The binder covers a patch of beta strands and adjoining loops on a DUF4183 domain-containing protein from Bacillales. The surface is rich in threonine and asparagine, with a phenylalanine and a few other nonpolar side chains among them. All structures and effects described here come from computation, and none has been checked in the lab.

Target: MGLRPMCCGISLGNNSSPLPTLPSDGTGMLISTVTVTVNEPSDAVGLIVSIWSDTSSSTVVGTPLQANVIRFNITRTSDNFMVRDVQNTDFDEMTTTFTAIDMPGTGTFTYTLFGNIVRSTSPGQNENILDVTLTAETLNIVS

Starting binder: EKKYKLKPVLPESAKENFEANARIMLELSGGSDVDKLTYEQIASFLRILFGFNSDEEIDAVVEPQ

Co-folded model of the target and the binder:
């Protein structure tokens, strides 16, 4: 029995260390990267993202919640192609999970996960990124 | 090829954050110097980092070097 060529694999993201605080001025911050090699031109890259974050204001019972609208994007770095762009609204803390699919052709590709505050109910309120899982896997597309 | 930079009227903290993250993006792509961005590059970085979606938004904050 010979060795079979690897056609699929799962790559885990290399998270920023420390994980960033997204600044209230709306500038994007790098959260994680993942690198994957595609050996077949018809294969896809499947990406799965889960992010745990909270607003920088403390939650005090009896005070109004402060909200941040957070944007996350997945970008292929070789040509800055934005594969996925999503938003979520955080009132205290949240988990944001989404998927993306890319058809980049053969090669070795790096994907970035960035986040930025789009809008906030409280001037100066940041968003702390508390945990992230980013995975990329090659997906064999039946032709 | 013309190179572009952020306009000086932008807040210093936003310019610093942009430059730090643009440098990371260039390192990840094997790209060039953050001081020598083409219009297409700086526009892409603004779309990625700030979510700008139109040439009007981009042109409001960049200028040729």
């Amino acid at each position: 029995m010979g060795l079979r060529p690897m056609c699929c694999g799962i790559s885990l993201g290399n998270n920023s260390s420390p994980l960033p605080t997204l600044p209230s001025d709306g500038t994007g911050m790098l959260i994680s990267t993942v690198t994957v090699t595609v050996n077949e031109p018809s294969d896809a890259v499947g990406l799965i993202v889960s992010i745990w974050s909270d607003t920088s204001s403390s939650t005090v019972v009896g005070t109004p919640l402060q909200a941040n609208v957070i944007r996350f994007n997945i970008t292929r770095t070789s040509d800055n192609f934005m594969v996925r762009d999503v938003q979520n609204t955080d009132f205290d803390e949240m988990t944001t999970t989404f998927t993306a699919i890319d058809m980049p052709g053969t090669g070795t590709f790096t994907y970035t996960l960035f986040g930025n505050i789009v809008r906030s109910t409280s001037p100066g309120q940041n968003e702390n990124i508390l945990d992230v899982t980013l995975t990329a896997e090659t997906l064999n597309i039946v032709s | 090829e013309k190179k572009y930079k952020l306009k000086p009227v932008l807040p210093e903290s936003a310019k610093e954050n942009f430059e730090a993250n643009a440098r990371i993006m260039l390192e990840l792509s094997g790209g060039s110097d953050v001081d020598k961005l083409t219009y297409e590059q700086i526009a892409s970085f603004l779309r990625i980092l700030f979510g700008f979606n139109s040439d009007e938004e981009i042109d409001a904050v960049v200028e040729p070097q």

The binder meets this patch with its first two helices. Each variant is made from the current lead, meaning the best design so far, and compared with it.

S29H is computed to be unfavorable. The binder's S29, in helix 1, rests against target loop residue T77, whereas the histidine variant cannot be placed reliably on the target. A rigid ring may fit poorly beside that loop.

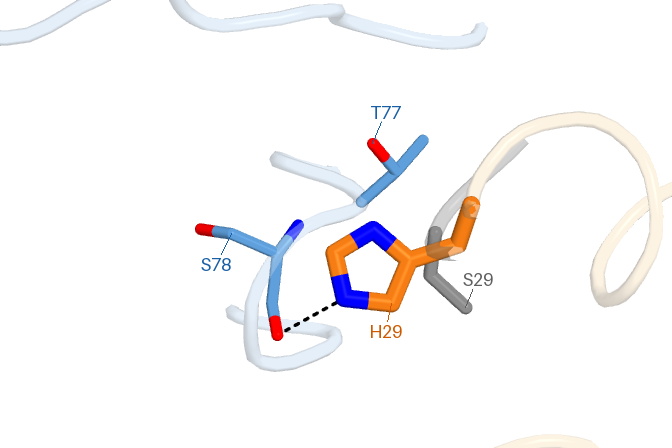
S29H beside target T77 and S78, with the old side chain gray, the new one orange and target residues blue. Each close-up shows one of several predicted models, with close polar atoms joined by dashes; the text follows the consensus of the predictions, so the two can differ.

The pair N21H and F50E is disfavored by the calculation. In helix 1, binder N21 hydrogen-bonds to the backbone of target G28 and touches target F114, while F50 in helix 2 lies over target G26 and T27. The variant has no dependable pose, and either disturbing the hydrogen bond or trading an aromatic ring for a charge could be responsible.

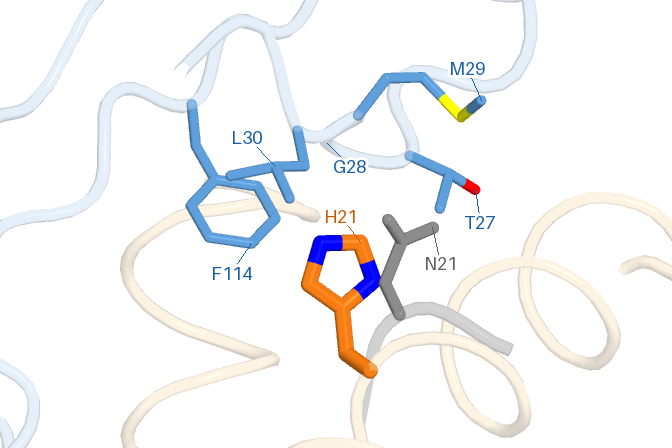
N21H overlaid on the lead's pose, near target G28, M29, L30 and F114.

Together, N21D, L28I and G51M are predicted to diminish binding sharply. No clear binding mode emerges. Aspartate lacks the hydrogen-bond donor that binder N21 offers target G28, isoleucine reshapes a helix 1 contact with target T33 and T77, and methionine replaces a flexible loop glycine that grazes target R71. Their effects cannot be separated here.

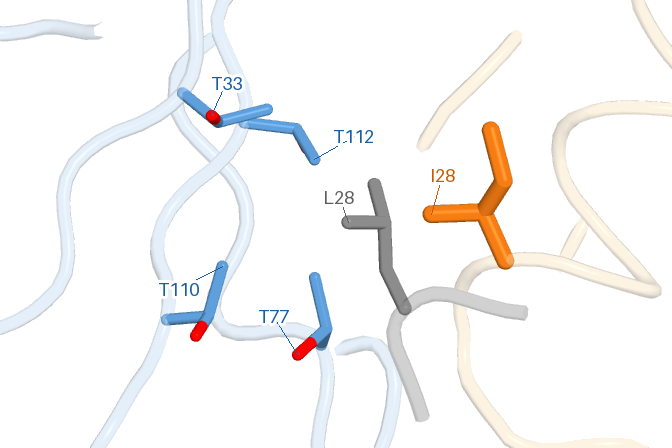
L28I overlaid on the lead's pose, near target T33, T77 and T112.

E19R is computed to be about neutral. Neither side chain at this helix 1 position keeps any contact with the target, which probably explains why reversing the charge matters so little. The starting design remains the current lead.

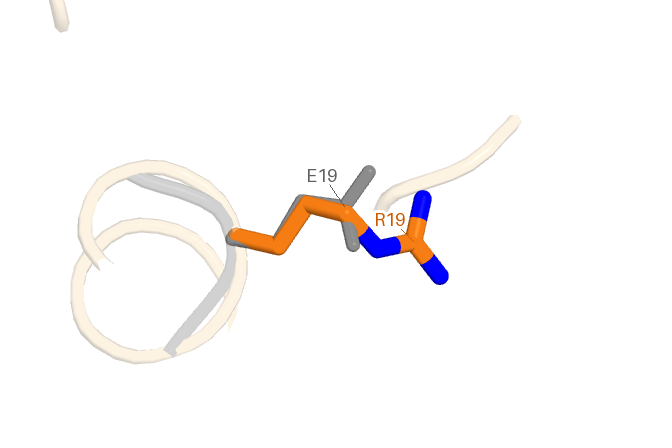
E19R, with no target residue close enough to be drawn.

F45Y, in helix 2, is expected to hurt. Binder F45 only brushes target N80, yet adding a hydroxyl leaves the complex uncertain. So light a contact does not explain the result, though the hydroxyl might disturb the binder's own packing.

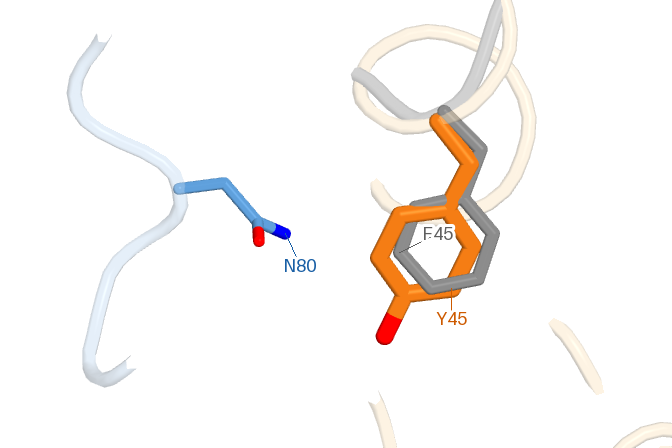
F45Y next to target N80.

The calculation strongly disfavors S29L. The serine sits against target T77, and with leucine the binder finds no convincing position. A branched side chain that cannot hydrogen-bond seems a poor match for this polar spot.

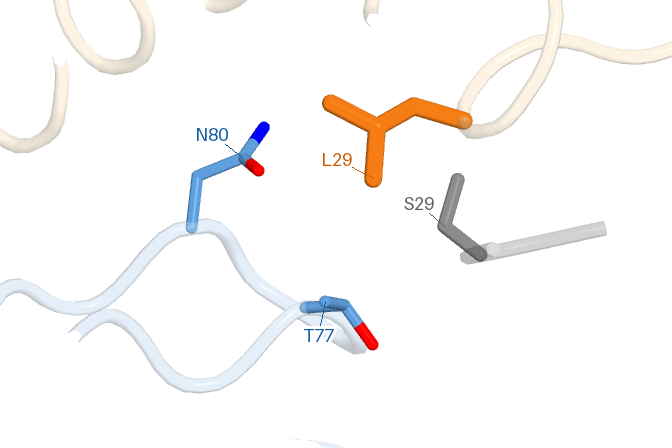
S29L overlaid on the lead's pose, beside target T77 and N80.

Combining F45I, L49Y and F50M in helix 2 is computed to be very unfavorable. Binder L49 lies against target G28 and F114 and shares a backbone-to-backbone hydrogen bond with that glycine. Tyrosine might be too large for this close approach, but the variant's placement is unreliable, and the changes near target N80 and T27 could matter as much.

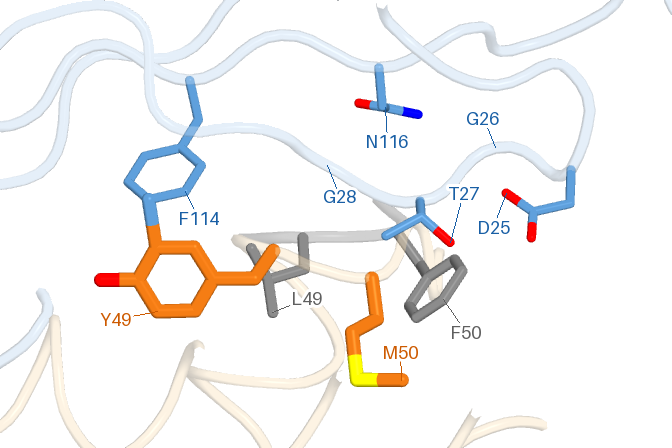
L49Y and F50M with target G26, T27, G28 and F114.

M25I with K36E is predicted to boost binding, and this variant becomes the current lead. Binder I25, in helix 1, meets target F114 as the methionine did, while loop position 36 has no lasting target contact before or after. Elsewhere, binder I48 loses its contact with target M82. The less flexible isoleucine may offer the aromatic ring a firmer surface, but the contacts show no obvious gain, and neither change is tested alone.

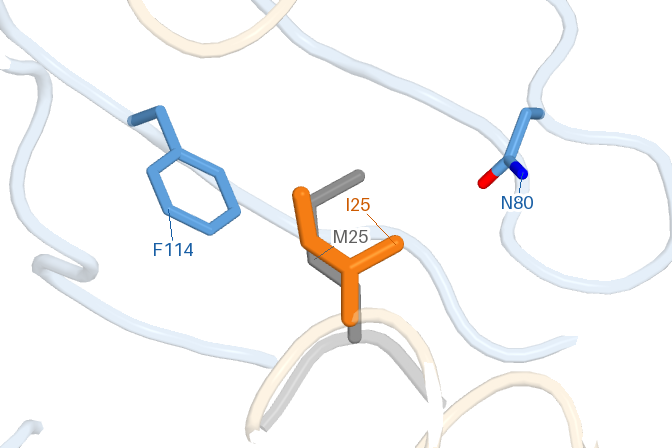
M25I with target F114 and N80.

I48T is expected to hurt badly. Binder I48, in helix 2, nestles among target T75, N80 and F114, and its backbone hydrogen-bonds to target R71 and N73. Threonine keeps the branching but is smaller and more polar, and it yields no trustworthy complex. The isoleucine's nonpolar packing may be what holds those backbone bonds in place.

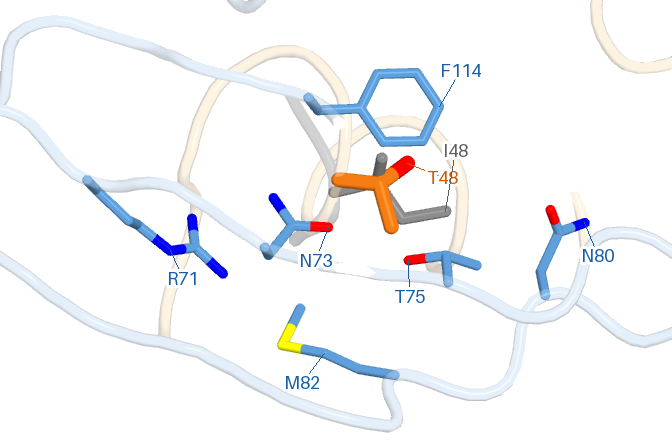
I48T among target R71, N73, T75, N80 and F114.

A variant carrying A14M, I48L and G51M is heavily disfavored by the calculation. Its pose is unresolved. In the lead, binder A14 in helix 1 skims target D25 and T27, and binder G51 skims target R71, so methionines could crowd either site. Leucine keeps position 48 nonpolar but alters its shape against target F114, which is another possible cause.

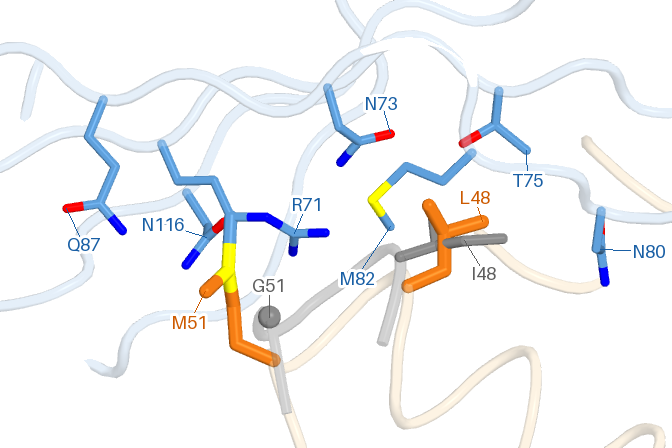
I48L and G51M near target R71, N73, T75 and N80.

For N21S, I25E and G51A together, binding is predicted to diminish greatly. The model cannot settle on an arrangement. Serine may be too short to reach the backbone of target G28, glutamate brings a charge to target F114, and alanine may restrict the binder loop near target R71.

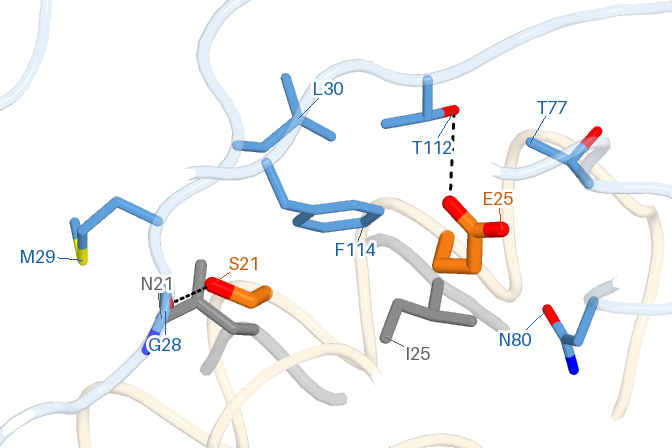
N21S and I25E near target G28, M29, L30 and F114.

On its own, F50N is computed to be unfavorable. The asparagine gains a hydrogen bond to the backbone of target G26, but the phenylalanine's packing across target G26 and T27 is gone. A polar bond that must compete with water apparently does not repay the loss of a broad ring lying on the loop.

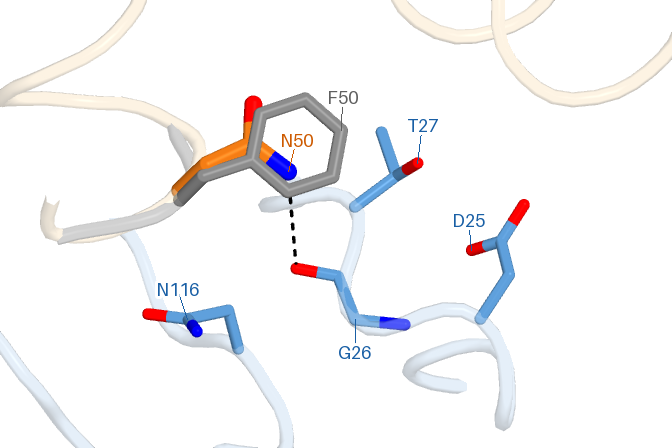
F50N beside target D25, G26 and T27.

N21L is strongly disfavored by the calculation. In the current lead, binder N21 hydrogen-bonds to the backbone of target G28 and leans on target M29. Leucine is similar in size but its side chain cannot make that bond, a plausible reason why no well-defined complex results.

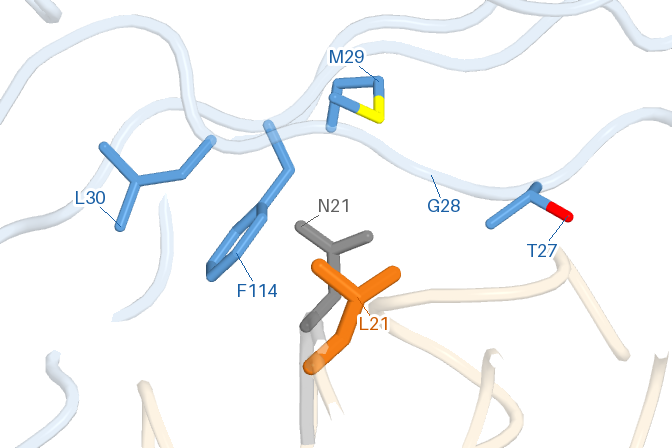
N21L near target G28, M29, L30 and F114.

Changing L28E, S29R and F45H at once is expected to hurt a great deal. In the lead, binder L28 touches target T77 and hydrogen-bonds to it through its own backbone, while binder S29 and F45 lightly contact target T77 and N80, respectively. Long charged side chains may disrupt the fit at this loop, but with no reliable pose the cause stays open.

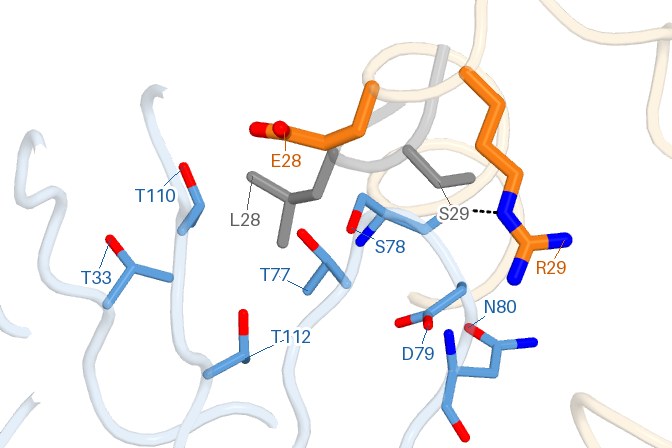
L28E and S29R around target T33, T77 and N80.

N21Q is predicted to boost binding substantially and is carried into the current lead. The glutamine still rests on target M29, but its hydrogen bond goes to the backbone of target L30 instead of G28. It keeps the amide and adds one methylene, which probably lets it reach the strand with better geometry. Set beside N21L, this suggests that the site rewards both polarity and the proper length.

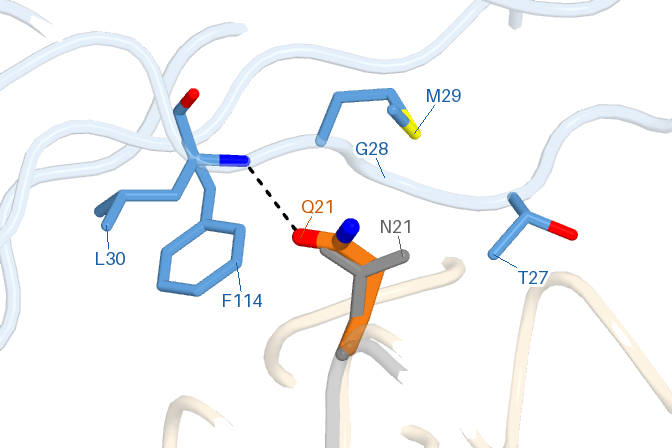
N21Q near target G28, M29, L30 and F114.

The calculation favors E19R, S29Q and D55E together, and all three join the current lead. Where the serine only grazed target T77, binder Q29 packs against it, hydrogen-bonds to its backbone and also bonds to target N80. Binder positions 19 and 55, the latter in helix 3, still have no stable target contact. Elsewhere, binder S44 gains contact with target N80, and binder I24 loses contact with target L30.

S29Q is the likeliest contributor, since E19R was neutral earlier, although it is not isolated. A flexible, neutral amide may find polar partners that histidine and leucine could not.

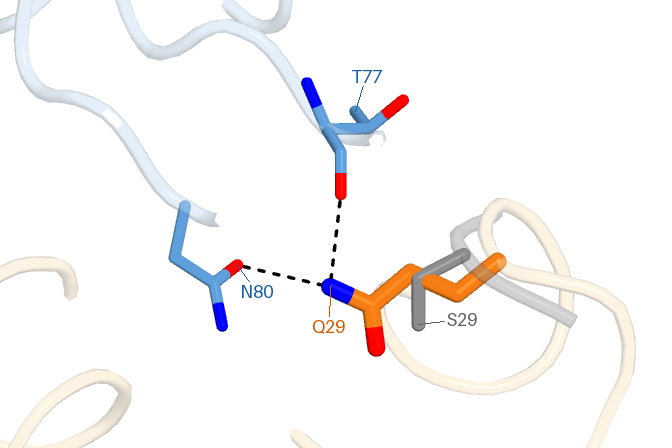
S29Q with target T77 and N80.

S13R, I48T and F50S in combination are computed to be highly unfavorable. Binder S13, in helix 1, is only marginally in touch with target D25. The other changes shrink the nonpolar side chains that cover target F114 and the target's G26–T27 loop, and the binder's position becomes uncertain. That agrees with the single changes I48T and F50N.

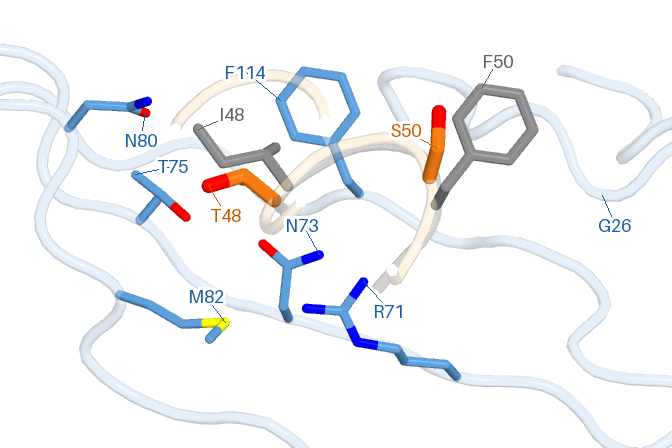
I48T and F50S with target G26, R71, N73, T75 and F114.

The best design overall carries E19R, N21Q, M25I, S29Q, K36E and D55E. It is computed to be far more favorable than the start, and its interface is predicted with confidence.

Final binder: EKKYKLKPVLPESAKENFRAQARIILELQGGSDVDELTYEQIASFLRILFGFNSEEEIDAVVEPQ

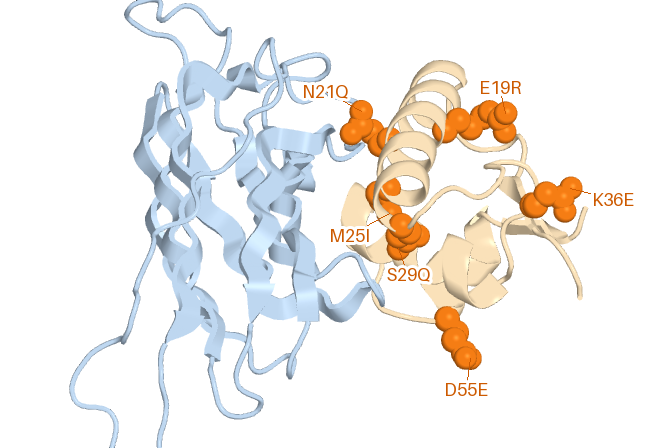
The whole final complex, with the target pale blue, the binder pale orange and side chains that differ from the start as orange spheres.

For this target, the predictions favor a nonpolar center flanked by hydrogen bonds to the target's backbone. Binder I25, I48 and L49 gather around target F114, and an aromatic residue at binder position 50 covers target G26 and T27. The backbone of binder residues 47 to 49 bonds to target R71, N73 and G28. In helix 1, glutamine is preferred at position 21, reaching target L30, and probably at position 29, reaching target T77 and N80. Binder A14 and N17 add bonds to target D25, and binder L28 rests on target T77.

The calculations argue against small polar residues at binder positions 48 and 50, leucine at 21 or 29, histidine at 29 and tyrosine at 45. They favor keeping the nonpolar contacts intact and giving the polar positions amides long enough to reach the target's backbone.